The surface covered by this antibody Fv was a largely helical stretch of its target, an Immunity protein 63 domain-containing protein from Streptosporangiaceae, together with nearby loops and the C-terminal tail. All structures and binding effects described here were computed, and experiments would be needed to confirm them.

Target sequence: MSEARAATEKLHAELHGLGVTTAYEVGDDETISVWIGLVVRYRDGFYRWQEGPVKRRHLGTDPVGCAMRVARRYQELQADIPLWWDDLARELRGAPVQDYP

Starting design: VH: EVQLVQSGAEVKKPGSSVKVSCKASGGSILFSPSSWVRQAPGQGLEWMGGIILVLNKINYAQKFQGRVTITADESTSTAYMELSSLRSEDTAVYYCARPGSKDSYEYIWGQGTLVTVSS VL: NFMLTQPHSVSESPGKTVTISCTRSSGSIWSSYVYWYQQRPGSAPTTVIYRNSNRPSGVPDRFSGSIDSSSNSASLTISGLKTEDEADYYCQSGEDTFTIWVFGGGTKLTVL

Structure prediction before any mutation:
């Protein structure tokens, strides 16, 4: 098991333990998708993610601390979601934004 | 009730840069798309670019690619547009626009910022 | 990309009805939402129609928006014209109306 796979598995388990059940491991063994605008990558001994344009990192040897920080961001995002967000997400994926008659 | 307040008018020399700010009062800019639009004297509305901060998704109109930089600061709820290598044809009123609230699909507009480029 | 074409100007008498067209050059008009903005001289634009046919609070119900698939166009209709409706009107759409915008050329409405 690679260092990256082990680190992402630990972080995923800690996030689930904190109730962040939207998180899943991506098949590249180094990435966890948590939520809209919240993707964590393991690289060079660190968990790395962005909060808007701000880059964040956390030691890969501390998945518990990292999970707490990522969960806090997750809660911030949940509180601020607009009612129209689903329409935006469909449009960005290339889906029709409205039904044809 | 969200309002968009833009920075004040500026007079610039050709070849310089201008950075216009757009502060959203009473709301986060994290999820809201922000668009930048300009209007030269006697002309129509011209889209320059837009940003969705939470996704770090930025698009520029091809005409301005390489000269325009759009950014935003979540902590101050402020979006920015910077236009470089200014020419006299860049004299215009610059507007920001975004949805008025997380419960509203309509766009609201800032008051506009006059940028005059003269030698 | 596509273009949105509006008439340069329209005019009509007070109390009458005017329709301003907004024709999309390629791709379906239904591919994204259409917005309409009113701009009086010296002022910022304000939204009069969002997402094809919806009115913001404070916009009179004599303003209406519609989409016509056969002509591949959107329309802004203003009934019961008032002199205060004299303004420039812009349609706006885009491939991604949240982050990629296309404006029509604008229509000057004169109320005679």
């Amino acid at each position: 098991m690679s260092e990256a796979r082990a680190a992402t598995e630990k972080l995923h388990a800690e996030l689930h333990g904190l109730g962040v059940t939207t998180a899943y491991e991506v098949g590249d063994d180094e990435t966890i998708s948590v939520w809209i605008g919240l993707v964590v990558r393991y690289r060079d001994g660190f968990y790395r993610w962005q909060e808007g344009p701000v880059k964040r990192r956390h030691l890969g040897t501390d998945p518990v601390g990292c999970a707490m920080r990522v969960a806090r961001r997750y809660q911030e995002l949940q509180a601020d979601i607009p009612l129209w967000w689903d329409d935006l997400a469909r449009e960005l994926r290339g889906a029709p934004v409205q039904d044809y008659p | 009730e969200v309002q968009l307040v833009q920075s004040g008018a500026e007079v610039k020399k050709p070849g310089s840069s201008v950075k216009v700010s757009c502060k959203a009062s009473g709301g986060s800019i994290l999820f809201s798309p922000s668009s930048w639009v300009r209007q030269a004297p006697g002309q129509g509305l011209e889209w320059m670019g837009g940003i969705i901060l939470v996704l770090n998704k930025i698009n520029y109109a091809q005409k301005f690619q390489g000269r325009v930089t759009i950014t935003a600061d979540e902590s101050t709820s402020t979006a920015y547009m910077e236009l470089s290598s200014l020419r006299s044809e860049d004299t215009a009123v610059y507007y920001c626009a975004r949805p008025g609230s997380k419960d509203s699909y309509e766009y609201i507009w800032g008051q506009g910022t006059l940028v005059t480029v003269s030698s | 990309n596509f273009m949105l074409t509006q008439p340069h100007s329209v005019s009509e008498s007070p109390g009458k009805t005017v329709t301003i067209s907004c024709t999309r050059s390629s791709g379906s008009i239904w591919s994204s939402y259409v917005y309409w903005y009113q701009q009086r001289p010296g002022s910022a634009p304000t939204t009069v129609i969002y997402r094809n046919s919806n009115r913001p609070s404070g916009v009179p119900d004599r303003f209406s928006g519609s989409i016509d698939s056969s002509s591949n166009s959107a329309s802004l209709t203003i009934s019961g014209l008032k002199t205060e409706d004299e303004a420039d009107y812009y349609c706006q759409s885009g491939e991604d109306t949240f982050t990629i915008w296309v404006f029509g050329g604008g229509t000057k409405l004169t109320v005679l």

Numbering is sequential along each chain, without an antibody scheme. Binder residues are marked heavy or light, and all others belong to the target. Each candidate was built on and compared with the template, the best design so far, which was initially the starting design.

The first substitution was heavy Lys102→Trp, in CDR-H3. The lysine hydrogen-bonded to the backbone of target Ala79, lay against Pro82 and paired backbone to backbone with Leu83. Computed binding went down. The tryptophan could not be placed reliably, so a poor fit for its bulky ring is only a guess.

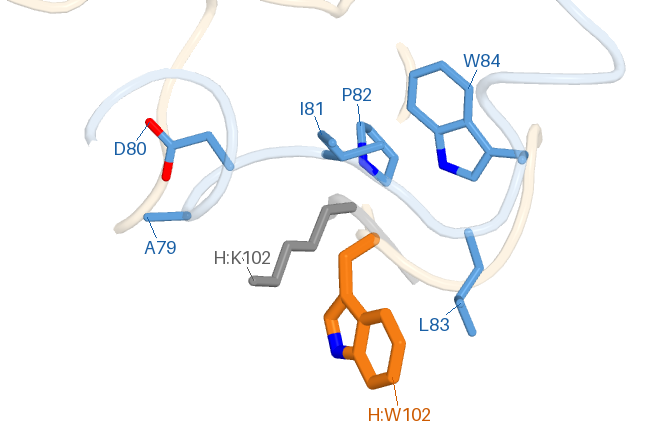
Heavy Lys102→Trp beside target Ala79 to Trp84, with the old side chain gray, the new one orange and target residues blue. In every panel, a dashed line is a polar contact in that particular model; a bond that most other predictions lack is treated as absent in the text.

Heavy Lys102→Val put a short, branched side chain at the same site beside target Ala79, Pro82 and Leu83. This lowered computed binding. Valine kept the Pro82 and Leu83 contacts and touched Asp80, but the Ala79 bond vanished, as did hydrogen bonds elsewhere to Trp84 and Tyr100. The position may need lysine's flexible reach and polar tip.

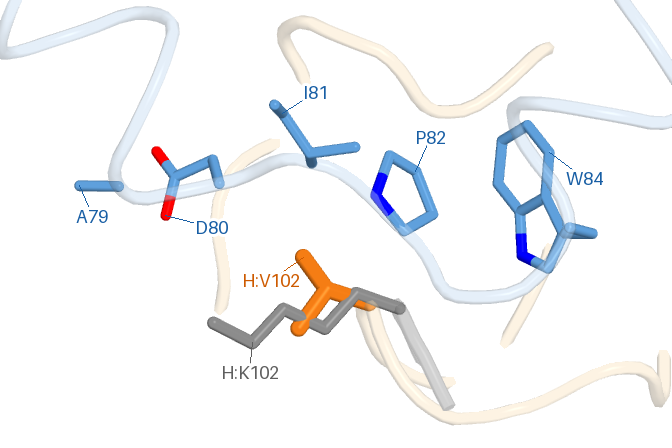
Heavy Lys102→Val with target Ala79, Asp80 and Pro82.

Light Asp96→Gly removed a CDR-L3 carboxylate that sat near the like charge of target Glu91. Computed binding held level. Glycine only grazed Glu91, while heavy Leu55 traded Trp85 for Ile36 and Leu92, and heavy Ser28 lost its bond to Asp80. Any relief from repulsion may have been offset by these shifts.

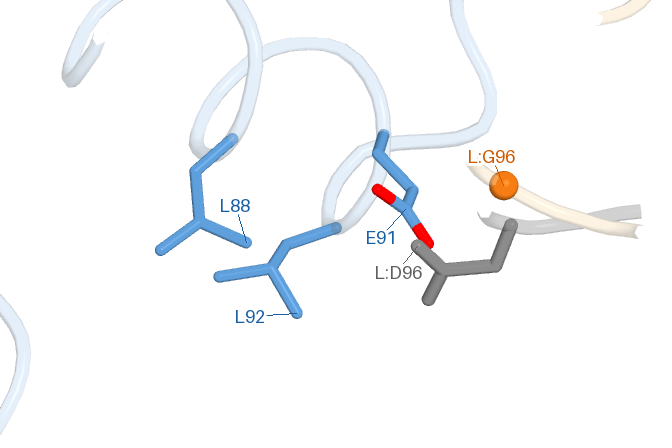
Light Asp96→Gly near target Leu88, Glu91 and Leu92.

Heavy Tyr105→Met replaced a CDR-H3 ring that rested on target Trp84 and hydrogen-bonded to Asp87. Computed binding went up, and this candidate became the template. Methionine kept the Trp84 contact without the hydrogen bond. Heavy Pro33 now reached Leu88 and light Arg51 settled against Asp87, although light Ser28 lost its bond to Tyr100. A flexible side chain plausibly let its neighbors fit more closely.

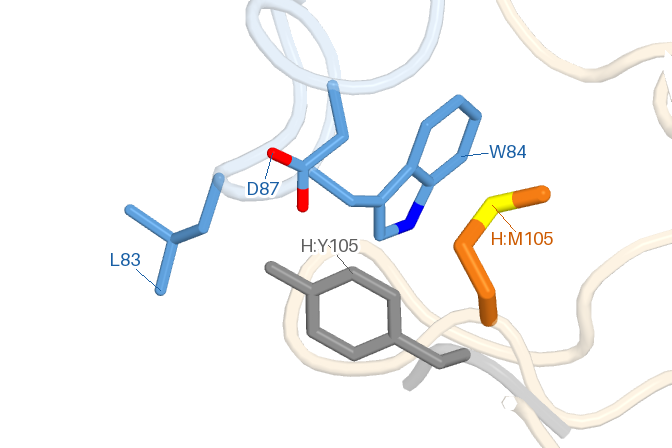
Heavy Tyr105→Met with target Leu83, Trp84 and Asp87.

Light Ser28→His changed a CDR-L1 residue that had no stable target contact in this template. Computed binding stayed about the same. Histidine found no lasting partner either, which probably explains the indifference.

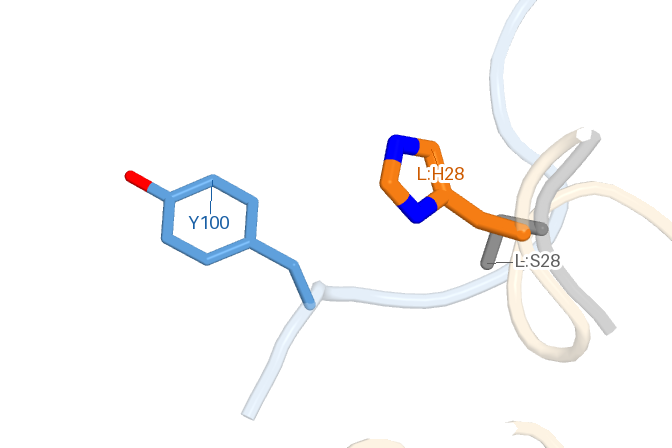
Light Ser28→His near target Tyr100.

Heavy Leu30→Gly and heavy Pro33→Ser were made together in CDR-H1, where the leucine touched target Leu77 and the proline touched Trp84 and Leu88. Computed binding went down sharply. Glycine merely brushed Asp80, serine made no consistent contact, and heavy Ile52 came away from Trp85 and Leu88. Lost hydrophobic surface and a looser loop are likely causes, but the effects of the two substitutions could not be separated.

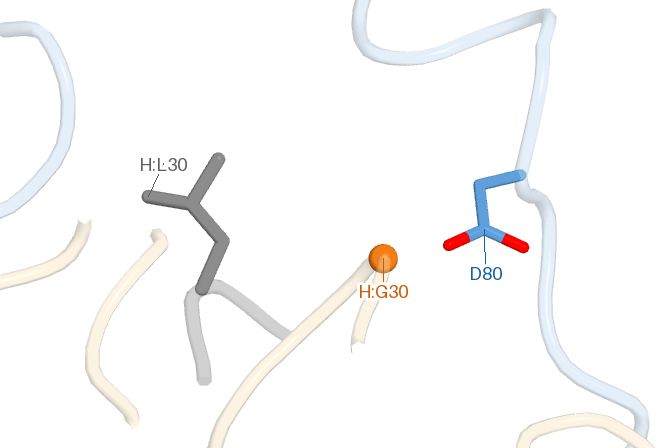
Heavy Leu30→Gly near target Asp80, with the old binder laid onto the new pose.

In CDR-L1, light Ser32→Asn enlarged a residue that only skimmed target Glu91, Val97 and Gln98. There was no clear change in computed binding. Asparagine made just a glancing contact with Gln98, and light Phe98 left Glu91. The amide apparently found nothing useful to bond with.

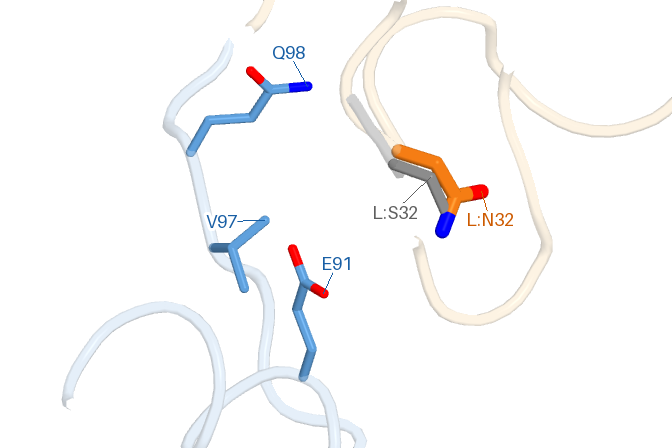
Light Ser32→Asn with target Glu91, Val97 and Gln98.

Another candidate combined heavy Ser101→Ile with light Tyr33→Ser. The serine's backbone hydrogen-bonded to target Trp84, while the tyrosine lay along Val97 and Gln98 and bonded to the Val97 backbone. Computed binding fell. Isoleucine preserved the backbone bond, but light Ser33 gave up the tail for a hydrogen bond to Glu91, and heavy Lys102 lost Ala79 and Asp80. Either the missing ring or a disturbed CDR-H3 could have been responsible.

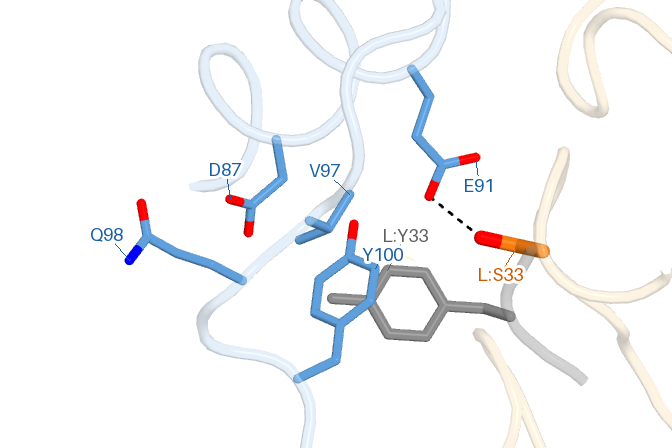
Light Tyr33→Ser with target Glu91, Val97 and Gln98.

Heavy Met105→Asp introduced a charge where methionine leaned on target Trp84. Computed binding was essentially unchanged. Aspartate still touched Trp84, and light Tyr33 gained a hydrogen bond to Asp87 as light Arg51 lost its packing there. The position did not seem to require a hydrophobic side chain.

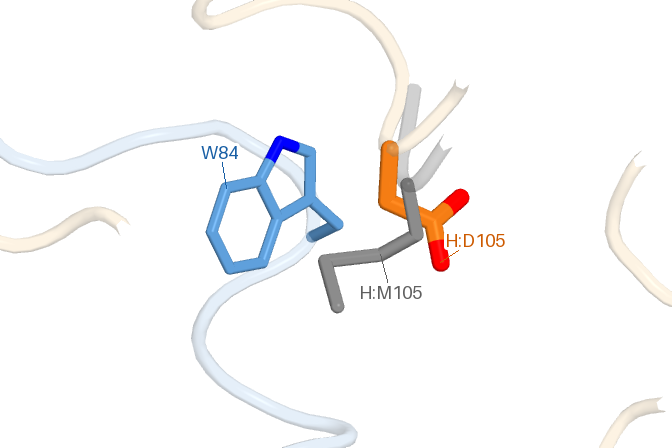
Heavy Met105→Asp beside target Trp84.

Heavy Met105→Phe exchanged the same methionine, in contact with target Trp84, for an aromatic ring. This left computed binding where it was. Phenylalanine lay against Trp84 with no changes elsewhere, suggesting that the earlier tyrosine's drawback was its hydroxyl more than its ring.

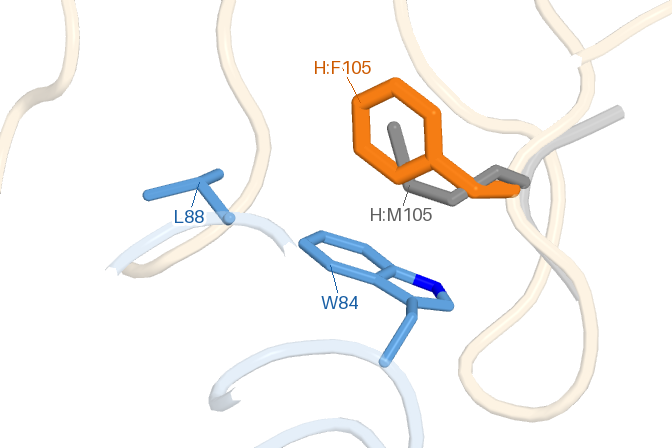
Heavy Met105→Phe with target Trp84 and Leu88.

Heavy Pro33→Leu altered the CDR-H1 residue that met target Trp84 and Leu88. Computed binding remained similar. Leucine kept both contacts, and new ones elsewhere with Trp35, Ile36 and Gly52 brought no clear benefit. Nonpolar contact may matter more here than proline's rigidity.

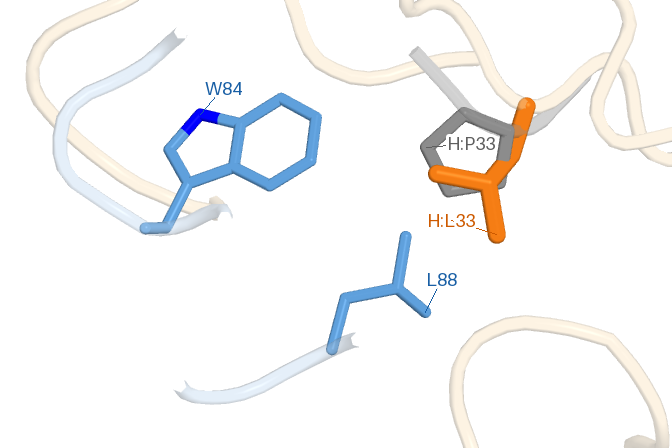
Heavy Pro33→Leu with target Trp84 and Leu88.

Light Asn52→Ser shortened a CDR-L2 side chain that hydrogen-bonded to target Gln98. Computed binding held steady. Serine also bonded to Gln98, so either small polar residue appeared able to serve.

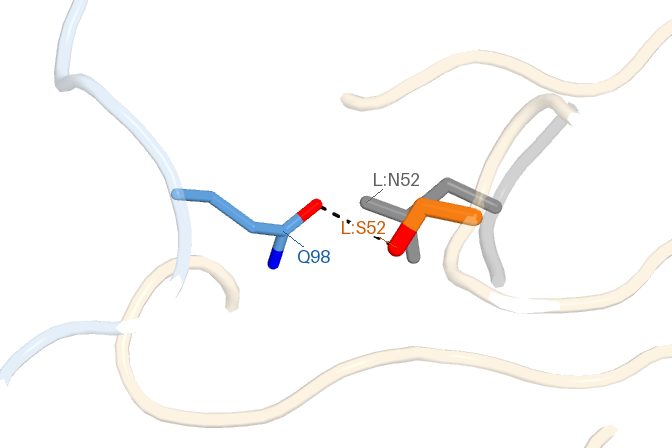
Light Asn52→Ser beside target Gln98.

Light Ser32→Gly and light Asp96→Gly were then paired. The serine had faint contacts with target Glu91, Val97 and Gln98, and the aspartate lay against Glu91. Computed binding went up, and both substitutions entered the template. Light Gly32 made a backbone hydrogen bond to Gln98, while light Gly96 only grazed Glu91 and Leu92. Heavy Ser32 also gained contact with Trp84, and heavy Asn56 with Pro53. The glycines may have eased the approach to the tail while removing an acid from beside Glu91. Light Asp96→Gly alone had been neutral on an earlier template and light Ser32→Gly was not tested alone, so the gain can be credited only to the pair.

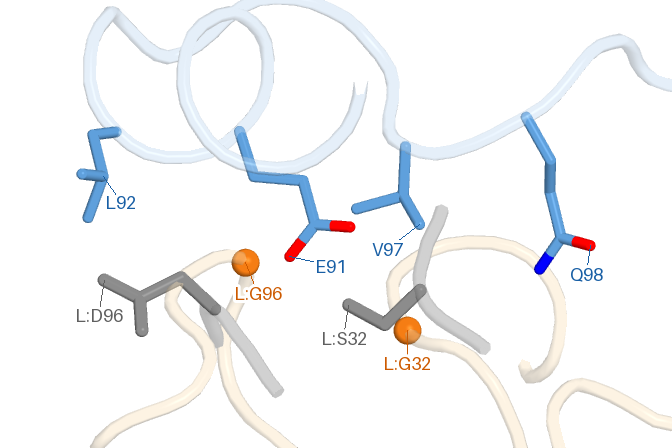
Light Ser32→Gly and light Asp96→Gly with target Glu91, Leu92, Val97 and Gln98.

Heavy Pro99→Ile replaced a CDR-H3 proline that sat against target Trp84. Computed binding hardly moved. Isoleucine maintained that contact, though heavy Asn56 slipped off Pro53. One aliphatic surface seemed as suitable as the other beside the indole ring.

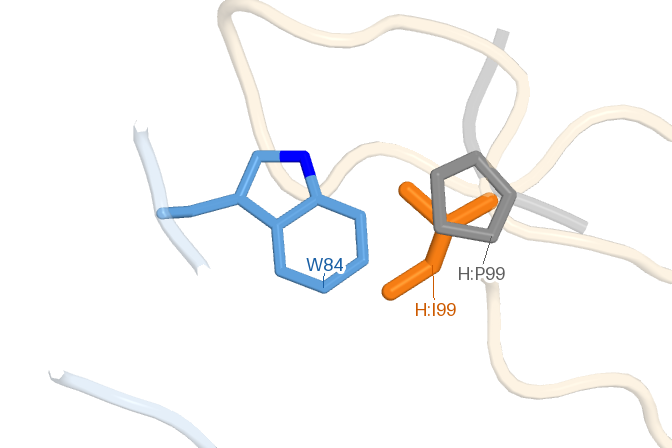
Heavy Pro99→Ile beside target Trp84.

Heavy Ser104→Thr added a methyl group to a CDR-H3 residue whose backbone hydrogen-bonded to target Trp84. The candidate roughly matched the template in computed binding. The bond persisted, presumably because it did not depend on the side chain, while heavy Asn56 again lost Pro53.

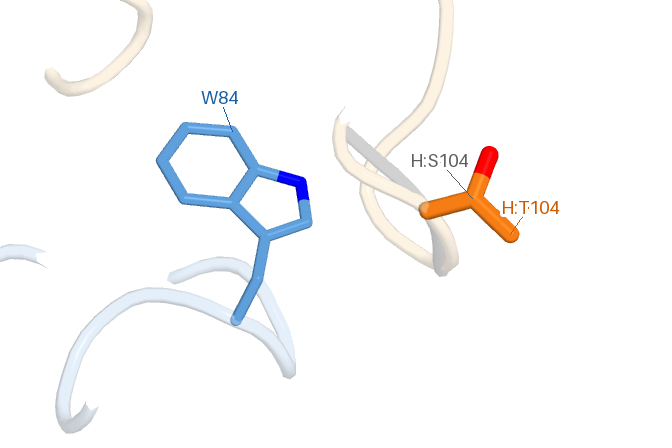
Heavy Ser104→Thr beside target Trp84.

Heavy Met105→Tyr put the starting residue in place of the methionine resting on target Trp84, now with both light-chain glycines present. Computed binding went down by a wide margin. Tyrosine touched Leu83 and Trp84 and hydrogen-bonded to Asp87 and the Leu83 backbone, yet CDR-H1 lost contacts with Asp80, Trp84 and Leu88. Satisfying the hydroxyl may have drawn the heavy chain into a poorer overall fit, consistent with the earlier tolerance of phenylalanine and the much shorter aspartate.

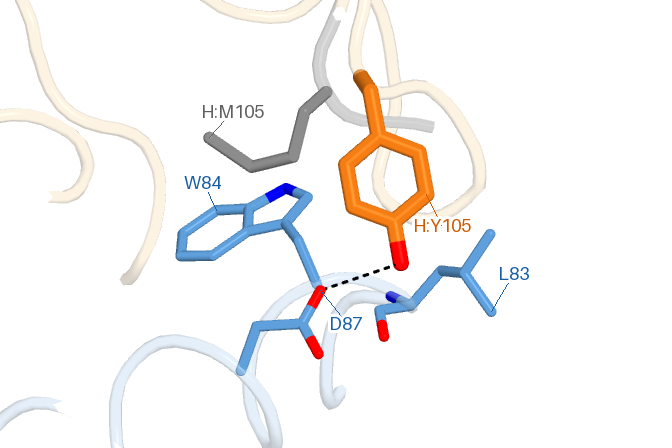
Heavy Met105→Tyr with target Leu83, Trp84 and Asp87.

Heavy Phe31→Asp was combined with light Ser31→Thr. The CDR-H1 phenylalanine nestled among target Leu77, Asp80, Ile81, Pro82 and Trp85, whereas the serine scarcely reached Val97. A steep drop in computed binding followed. Aspartate held no stable contact, threonine stayed at the margin of Val97, and other heavy-chain contacts with Asp80, Trp85 and Leu88 were lost. Putting a charge in place of the ring at a mostly hydrophobic patch is the likelier cause, although neither substitution was tested alone.

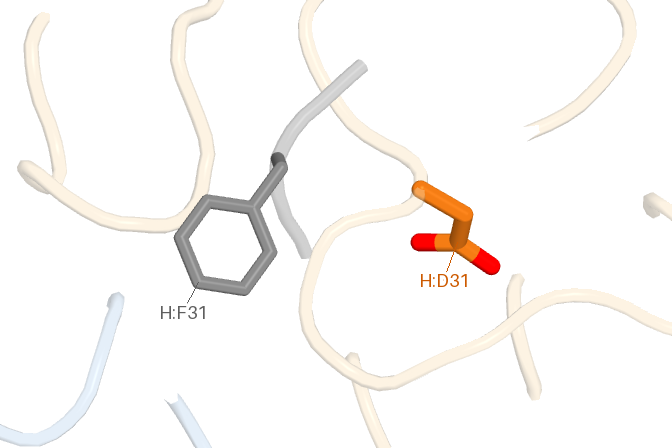
Heavy Phe31→Asp, with the old binder laid onto the new pose and no target residue close enough to be drawn.

Heavy Asn56→Asp turned a CDR-H2 amide that touched target Pro53 into a carboxylate. Computed binding went up, making this candidate the template. Aspartate kept Pro53, added contact with Gly52 and hydrogen-bonded to Gln50. A stronger hydrogen-bond acceptor of nearly the same shape probably suited the glutamine without upsetting the surrounding fit.

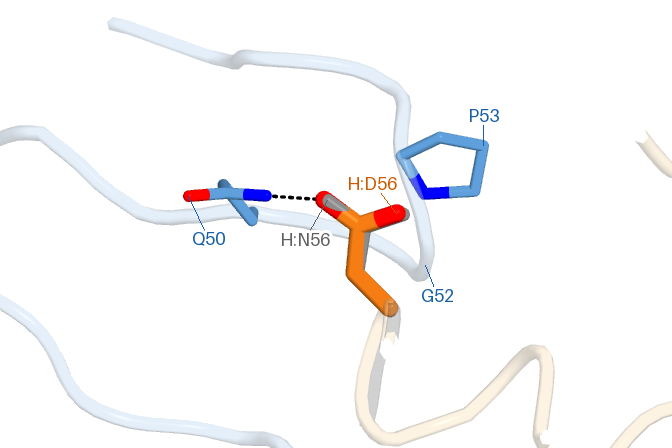
Heavy Asn56→Asp with target Gln50, Gly52 and Pro53.

That candidate was the best of the series, carrying heavy Asn56→Asp, heavy Tyr105→Met, light Ser32→Gly and light Asp96→Gly. Its computed binding was far above that of the starting design, and its interface was predicted with confidence.

Final design: VH: EVQLVQSGAEVKKPGSSVKVSCKASGGSILFSPSSWVRQAPGQGLEWMGGIILVLDKINYAQKFQGRVTITADESTSTAYMELSSLRSEDTAVYYCARPGSKDSMEYIWGQGTLVTVSS VL: NFMLTQPHSVSESPGKTVTISCTRSSGSIWSGYVYWYQQRPGSAPTTVIYRNSNRPSGVPDRFSGSIDSSSNSASLTISGLKTEDEADYYCQSGEGTFTIWVFGGGTKLTVL

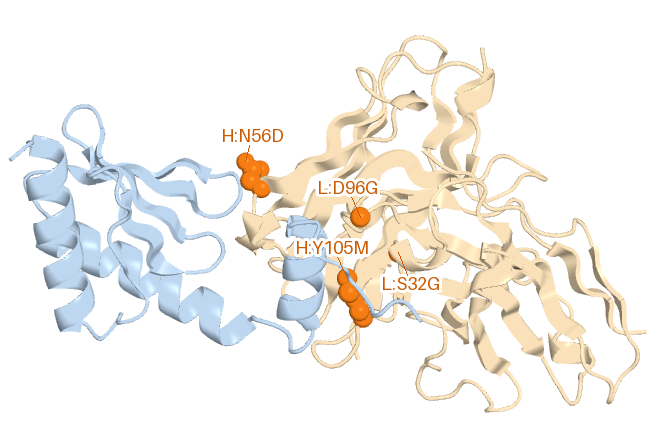
The whole final complex, with the target pale blue, the binder pale orange and side chains that differ from the start as orange spheres.

The predictions favored a heavy chain that covered the target's hydrophobic surface from Leu77 to Leu92. That meant an aromatic ring at heavy 31 against Ile81, Pro82 and Trp85, and nonpolar side chains at heavy 33 and 99 around Trp84, which heavy 101 and 104 also held through backbone hydrogen bonds. Heavy 105 accepted methionine, phenylalanine or aspartate. Among the polar contacts, lysine was preferred at heavy 102, reaching the Ala79 backbone, and aspartate at heavy 56, reaching Gln50. On the light chain, the favored arrangement laid the rings of light Trp30 and light Tyr33 along the target's tail, with a small polar residue at light 52 for Gln98 and glycines together at light 32 and 96.

The predictions argued against tyrosine at heavy 105, despite its extra hydrogen bonds, and against tryptophan or valine at heavy 102. On the evidence of paired substitutions only, they also disfavored small or polar replacements at heavy 30, 31 and 33 and at light 33.